# Side-chain swaps in a minibinder against a DUF4258 protein

The target is a bacterial protein containing a DUF4258 domain.

Target sequence: MKFEISTPLGFTVRTSEEYWQRLIVKHPDIEDLEKLIELALAAPDEVRRSSRDAEVLLFYRARREERWVVAVAQRLNGDGFLITAYQTDAIKEGETVWLK

The site includes a strand surface bearing Gln74, Leu76, Phe81 and Ile83, and a helix bearing Glu18, Tyr19 and Arg22. Loops add Ser16, Asn77 and the charged pair Arg52 and Asp53.

The binder is an 84-residue miniprotein that meets this site with two helices and the loop between them.

Starting sequence: MSLKEELIQAELAREEEKLFENLGILFALEDELSDAAFAIGKERMKEVERLYALYRKADPEEKIKLAKEIIKEVEGLIKWAESQ

A model of the two together, with the target as the first chain:
């Protein structure tokens, strides 16, 4: 287990060490951002729900002005699983379901 | 804890690690699907959801059985998603 983080939405998001290694192969820039990704899950600035899948949530945490770290998590029966993580300069469309 | 209980917990931990890894792979693949394929994938995910709900409530020995069952379903969905 790499981490297991309680979110302010009342559920926990987890990922395994093996899955984390797959993510950093695909997104090498997040290797140094693990703590910010954990913060995005634990203390996001904003959470959005995917318009395509109500069980997919995007956890945004500001890194710098107009730069965000995003942790994307899938819910399954009240458990959460990290899908991906990345940096962005824009918050995507979707329903805001939690604000700091 | 007895030796039997320790062996069961060790097997459960191993199956759960495999289960959680496969779920992560599947969800990432589903995120990359076209809207049409995604809708098909969501329908097929209903069996996984049903089994996962049972898994969450089960005792350790039954959790092992259910985890293996879910892994089999998820592996099939991964292969399907990769072919889209």
């Amino acid at each position: 287990m790499k981490f297991e983080i309680s979110t302010p939405l009342g559920f926990t998001v987890r990922t395994s060490e093996e899955y984390w290694q797959r993510l950093i192969v695909k997104h090498p820039d997040i290797e140094d951002l693990e703590k910010l990704i954990e913060l995005a899950l634990a203390a996001p600035d904003e959470v959005r729900r995917s318009s395509r899948d109500a069980e997919v949530l995007l956890f945004y945490r500001a890194r710098r002005e107009e730069r965000w770290v995003v942790a994307v998590a899938q819910r399954l029966n009240g458990d959460g699983f990290l899908i991906t993580a990345y940096q962005t300069d824009a918050i995507k469309e979707g329903e805001t379901v939690w604000l700091k | 804890m007895s030796l039997k209980e320790e062996l069961i917990q060790a097997e459960l931990a191993r199956e759960e690690e495999k289960l959680f890894e496969n779920l992560g792979i599947l969800f990432a693949l589903e995120d990359e699907l076209s809207d049409a394929a995604f809708a098909i994938g969501k329908e097929r995910m209903k069996e996984v959801e049903r089994l996962y709900a049972l898994y969450r409530k089960a005792d350790p020995e039954e959790k092992i059985k259910l985890a293996k069952e879910i892994i089999k379903e998820v592996e099939g969905l991964i292969k399907w998603a990769e072919s889209q």

Every structure and outcome here comes from computation, and none from a binding experiment. Each round makes one swap in the parent sequence, meaning the best design so far, and is judged against it.

## Round 1: lysine in place of Glu30

Glu30, in the binder's first helix, makes a backbone hydrogen bond with target Arg52. What does reversing its charge do?

The swap brings a large predicted gain and enters the parent sequence. Lys30 forms a salt bridge with target Asp53 and a hydrogen bond with target Gln74, while binder Lys42 loses its own bridge to Asp53. A positive side chain probably suits this acidic neighbor better than a negative one.

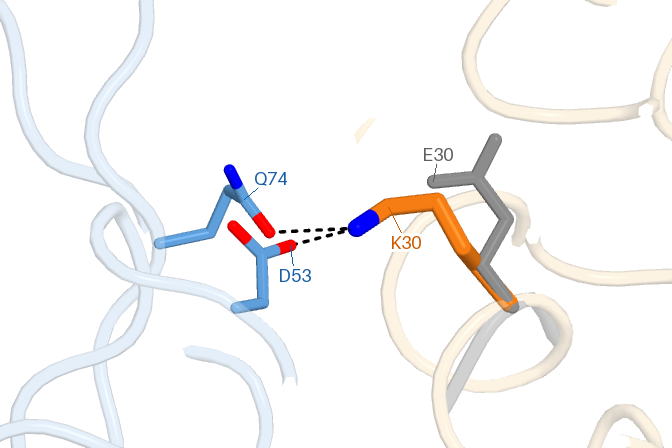
Lysine (orange) in place of binder Glu30 (gray), with target Asp53 and Gln74 in blue. Here and below, any dashes link polar atoms that lie close in one sampled model; a bond that most other predictions lack is treated as absent in the text.

## Round 2: glutamate in place of Asp35

Asp35, in the binder's second helix, only grazes target Arg52 in the current model. Does a longer acid make a difference?

The prediction is essentially unchanged, and Asp35 stays. Glu35 forms a salt bridge with Arg52, but aspartate makes that bridge in other models, so the extra reach may add little.

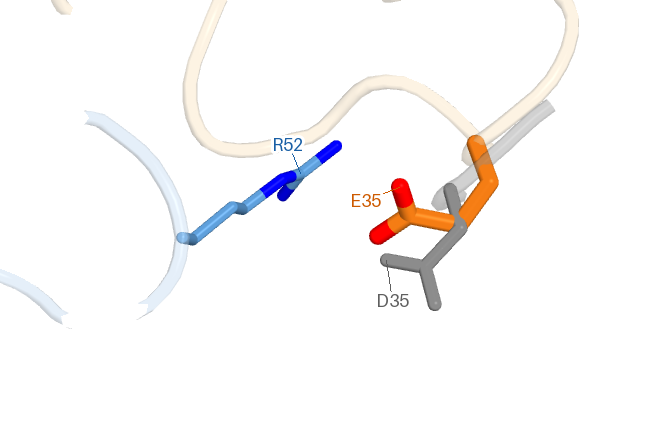
Glutamate in place of binder Asp35, beside target Arg52.

## Round 3: leucine in place of Ile25

Ile25, in the binder's first helix, rests against target Tyr19 and Arg22. How does its isomer fare?

Leucine underperforms in silico and is dropped. It makes only glancing contact with both residues. Moving the branch farther from the backbone seems to take bulk away from where the target helix meets it.

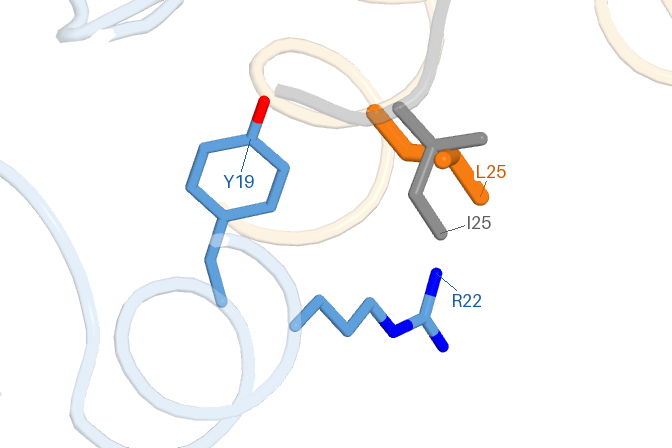
Leucine in place of binder Ile25, with target Tyr19 and Arg22.

## Round 4: serine in place of Phe27

From the binder's first helix, Phe27 lies across target Gln74, Leu76, Phe81 and Ile83. What happens with a small, polar side chain here?

The result is a large predicted loss, so Phe27 remains. Ser27 touches only Ile83. Binder Lys30 also loses its bonds to target Asp53 and Gln74, and binder Glu32 its salt bridge to target Lys26. The ring likely both covers a hydrophobic patch and steadies nearby contacts.

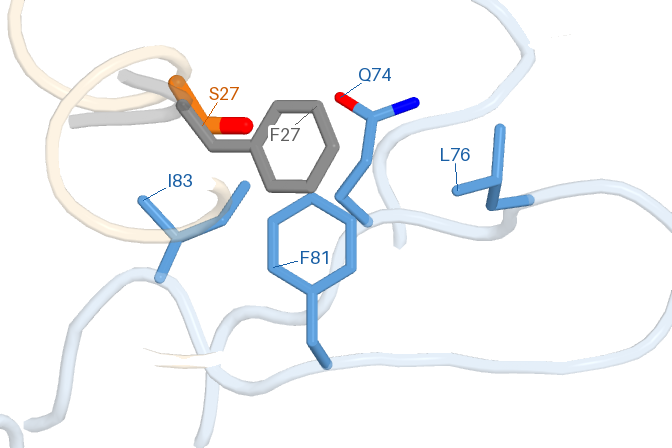
Serine in place of binder Phe27, with target Gln74, Leu76, Phe81 and Ile83.

## Round 5: arginine in place of Phe38

Phe38, in the binder's second helix, leans on target Arg52 and Asp53. How does a positive charge compare with the ring?

The two are about level in silico, and the parent sequence stands. Arg38 sits near the like charge of Arg52, while elsewhere binder Glu21 gains a salt bridge with target Arg22. These changes may offset each other, or the ring may contribute little.

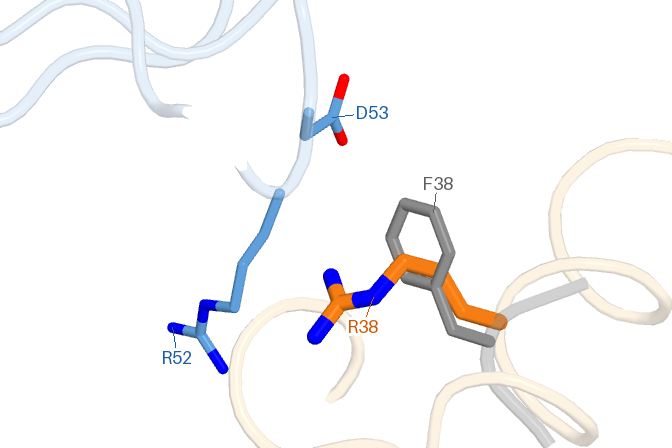
Arginine in place of binder Phe38, with target Arg52 and Asp53.

## Round 6: isoleucine in place of Phe27

Binder Phe27 covers the target strands around Leu76 and Phe81. What follows if it stays hydrophobic but loses its ring?

The predicted effect is strongly negative, and the swap is discarded. The binder cannot be placed reliably, so no new contacts can be described. Hydrophobicity alone appears insufficient, perhaps because a short, branched side chain cannot span the same surface.

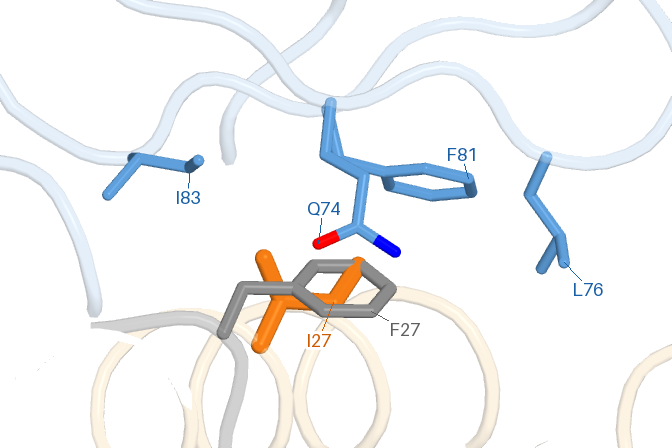
Isoleucine in place of binder Phe27, with target Gln74, Leu76, Phe81 and Ile83.

## Round 7: asparagine in place of Lys30

Binder Lys30 pairs with target Asp53 and hydrogen bonds to target Gln74. How does a neutral amide perform here?

It underperforms in silico by a wide margin, and Lys30 is kept. Asn30 makes just a backbone hydrogen bond with target Arg52, as glutamate did, and a salt bridge gained between binder Glu21 and target Arg22 does not compensate. Lysine's advantage thus seems to come from its own charge and reach, beyond simply removing an acid.

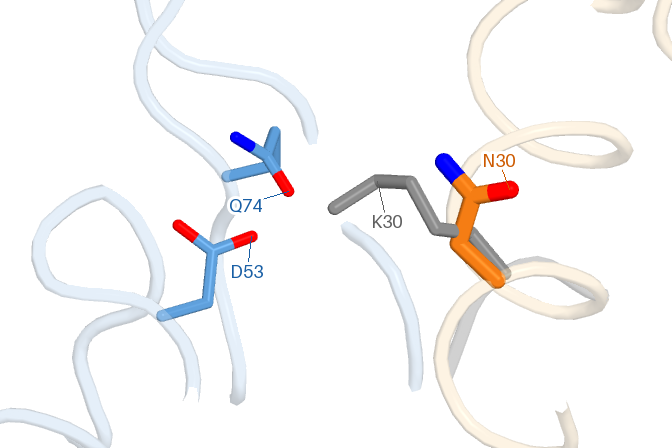
Asparagine in place of binder Lys30, with target Asp53 and Gln74.

## Round 8: threonine in place of Tyr52

Tyr52, in the binder's second helix, contacts target Leu76, Asn77, Asp79 and Phe81, with a hydrogen bond to Asp79. What comes of carrying the hydroxyl on a smaller side chain?

A large predicted loss follows, leaving Tyr52 in place. Thr52 touches Leu76 and hydrogen bonds to Asn77 but misses Asp79 and Phe81, and binder Lys30 loses its bond to target Gln74. The new hydrogen bond apparently cannot replace tyrosine's broad contact.

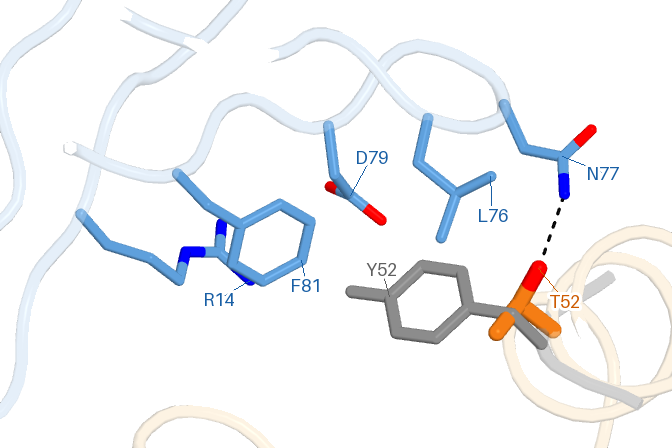
Threonine in place of binder Tyr52, with target Arg14, Leu76, Asn77, Asp79 and Phe81.

## Round 9: tyrosine in place of Leu33

Leu33, in the binder's loop, shares a backbone hydrogen bond with target Arg52. Does an aromatic side chain matter here?

The predicted effect is neutral, and the swap is not adopted. Tyr33 has no consistent contact with the target, suggesting that this side chain contributes little to the interface.

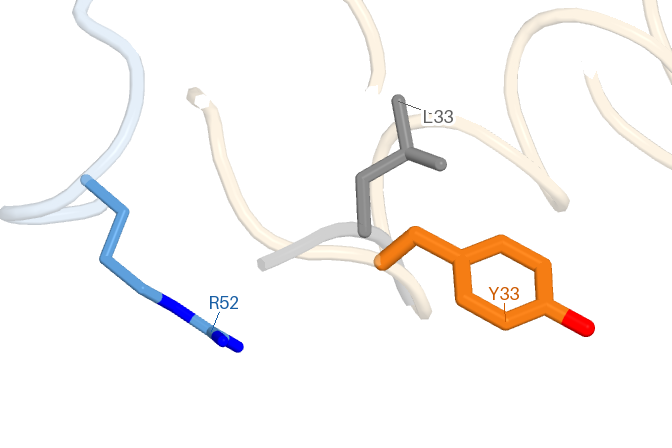
Tyrosine in place of binder Leu33, with target Arg52.

## Round 10: asparagine in place of Phe27

Binder Phe27 touches the target's polar Gln74 as well as its hydrophobic Leu76, Phe81 and Ile83. How does an amide fare among them?

This variant falls far below the parent sequence in silico and is set aside. Its model gives no trustworthy arrangement from which to read contacts. Together with serine and isoleucine, it points to a need for a broad, nonpolar ring.

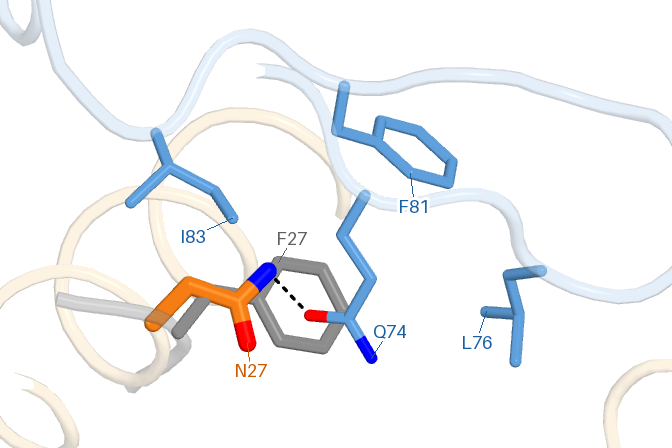
Asparagine in place of binder Phe27, with target Gln74, Leu76, Phe81 and Ile83.

## Round 11: methionine in place of Asp31

Near the end of the binder's first helix, Asp31 just brushes target Arg52. What does a flexible, nonpolar side chain do here?

Methionine outperforms aspartate in silico and is carried forward. Met31 reaches target Val72 and Ile83 and makes a backbone hydrogen bond with Arg52, although binder Lys30 loses its bond to target Gln74. The likely benefit is an extension of the hydrophobic contact around binder Phe27.

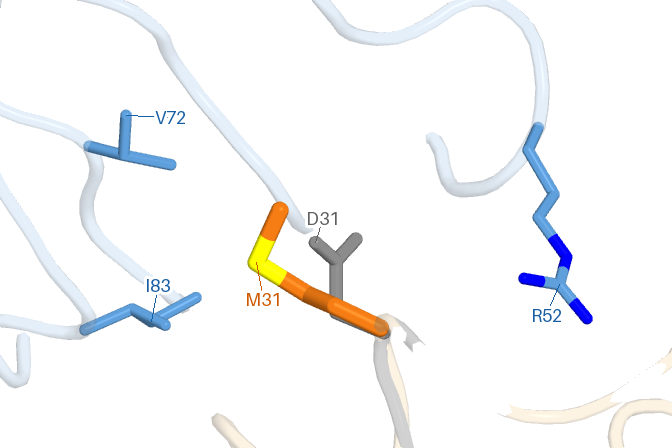
Methionine in place of binder Asp31, with target Arg52, Val72 and Ile83.

## Round 12: alanine in place of Tyr52

Binder Tyr52 still spans target Leu76, Asn77, Asp79 and Phe81. What is the effect of trimming it to a methyl group?

The predicted loss is large, and tyrosine stays. Ala52 touches only Leu76. Binder Arg56 and Glu21 lose packing against target Asp79 and Tyr19, respectively. Backbone hydrogen bonds appear elsewhere, but they probably cannot make up for the surface left uncovered.

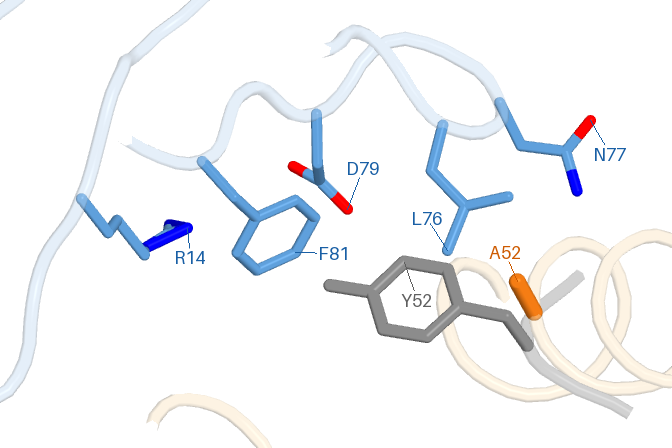
Alanine in place of binder Tyr52, with target Arg14, Leu76, Asn77, Asp79 and Phe81.

## Round 13: tyrosine in place of Leu33, alongside Met31

Binder Leu33 retains its backbone hydrogen bond with target Arg52. How does tyrosine fare now that the parent sequence carries Met31?

Again there is no clear predicted change, and Leu33 remains. Tyr33 keeps the backbone bond. Binder Lys30 regains its bond to target Gln74, while Met31 loses its contacts with target Arg52 and Val72, in what may be an even trade.

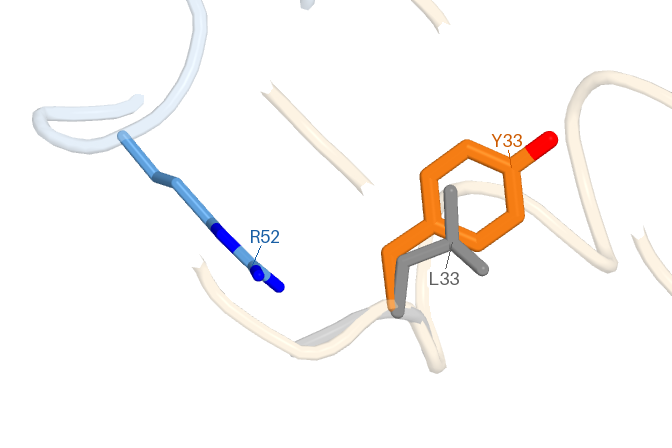
Tyrosine in place of binder Leu33, shown with target Arg52.

## Round 14: leucine in place of Tyr52

Binder Tyr52 combines packing around target Leu76 and Phe81 with a hydrogen bond to target Asp79. How does a medium-sized hydrophobic residue compare?

The predicted effect is negative, so the parent sequence is retained. Leu52 only skims Leu76 and Phe81, and among other shifts binder Arg56 loses its hydrogen bond to the backbone of target Asn77. The loss is milder than with threonine or alanine, possibly because leucine preserves more nonpolar bulk.

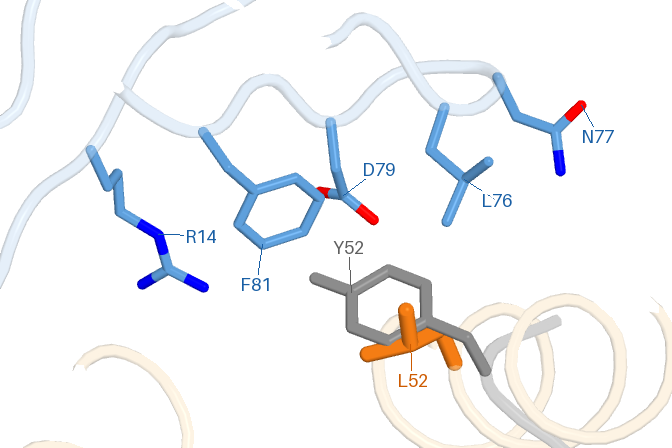
Leucine in place of binder Tyr52, with target Arg14, Leu76, Asn77, Asp79 and Phe81.

## Round 15: threonine in place of Glu49

Glu49, in the binder's second helix, sits against target Leu76. Does a shorter, uncharged residue change anything?

Neither a gain nor a loss is predicted, and Glu49 stays. Thr49 touches Leu76 too, so this contact does not seem to depend on charge or length.

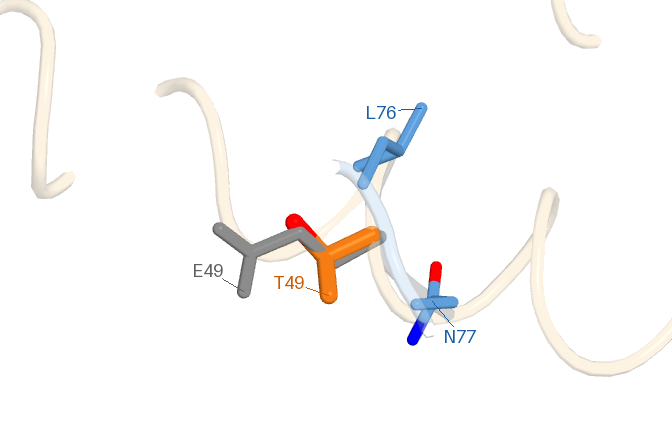
Threonine in place of binder Glu49, with target Leu76 and Asn77.

## Round 16: threonine in place of Glu21

Glu21, in the binder's first helix, contacts target Glu18, Tyr19 and Arg22, forming a salt bridge with Arg22 while lying near the like charge of Glu18. What does a small, neutral side chain do in this mixed setting?

It yields a predicted gain and joins the parent sequence. Thr21 hydrogen bonds to target Ser16 and still fits against Glu18 and Tyr19, and binder Glu17 gains a hydrogen bond to the backbone of target Glu18. These bonds and the relief of repulsion plausibly outweigh the lost salt bridge.

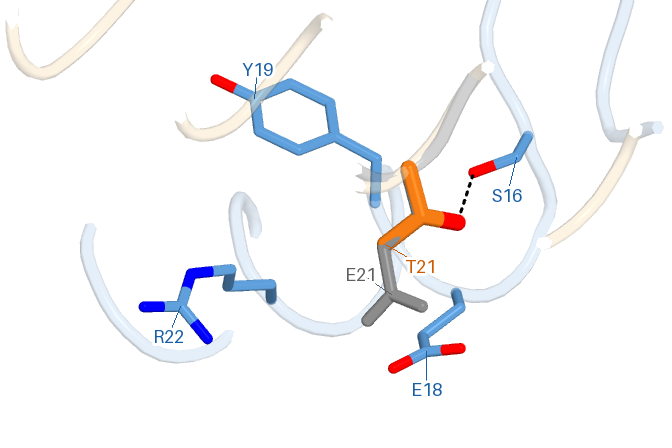
Threonine in place of binder Glu21, with target Ser16, Glu18, Tyr19 and Arg22.

## Round 17: tyrosine in place of Ser34

Ser34, in the binder's loop, makes a backbone hydrogen bond with target Arg52. What happens when a large ring occupies this position?

The variant underperforms in silico, and Ser34 is kept. Tyr34 lies against Arg52, and binder Lys30 regains a salt bridge with target Asp53. However, binder Asp35 loses its bridge to Arg52, and binder Phe38 loses contact with Arg52 and Asp53. The ring may crowd out its neighbors.

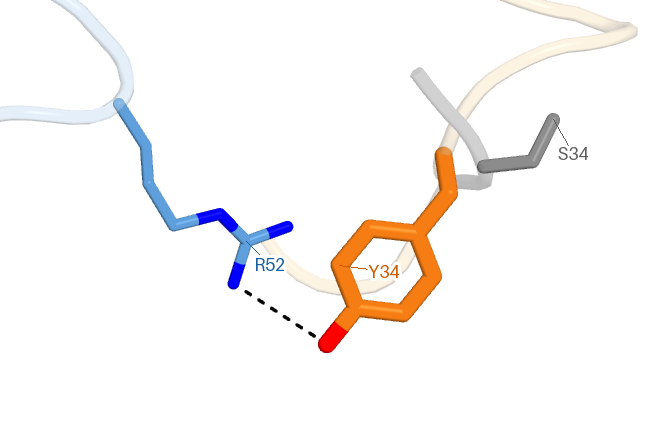
Tyrosine in place of binder Ser34, with target Arg52.

## The design with Thr21, Lys30 and Met31

The best design overall comes from round 16. It carries threonine in place of Glu21, lysine in place of Glu30 and methionine in place of Asp31. It far outperforms the starting design in silico, and its interface is modelled with confidence.

Final sequence: MSLKEELIQAELAREEEKLFTNLGILFALKMELSDAAFAIGKERMKEVERLYALYRKADPEEKIKLAKEIIKEVEGLIKWAESQ

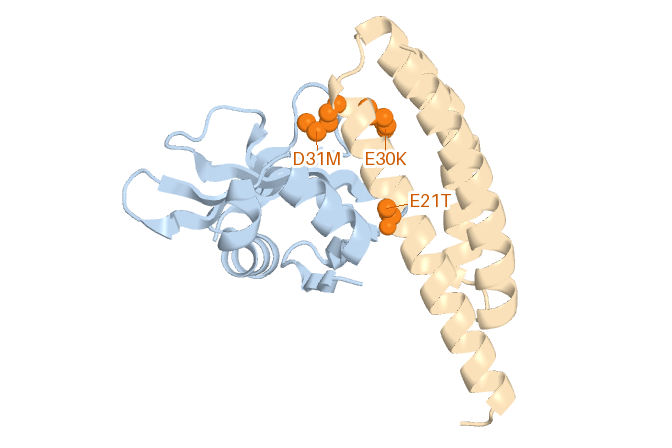
The whole final complex, with the target in pale blue, the binder in pale orange and the side chains that differ from the start as orange spheres.

## What this target wants from a binder

Above all, the predictions favor aromatic rings at binder positions 27 and 52, over target Leu76 and Phe81. Phe27 also covers target Ile83, and Tyr52 adds a hydrogen bond to target Asp79. Every smaller replacement tried at either position brings a predicted loss.

Around these rings, the models prefer a long, nonpolar methionine at binder position 31, isoleucine over leucine at 25, and a small, neutral threonine at 21. They also strongly favor lysine at 30. Its salt bridge to target Asp53 comes and goes and is absent from the final model, so general charge matching may matter more than a fixed bond.

The swaps tried at binder positions 33, 35, 38 and 49 make little predicted difference. The predictions argue against shrinking either key ring, placing acids at positions 21, 30 or 31, or putting a bulky ring at 34 beside target Arg52.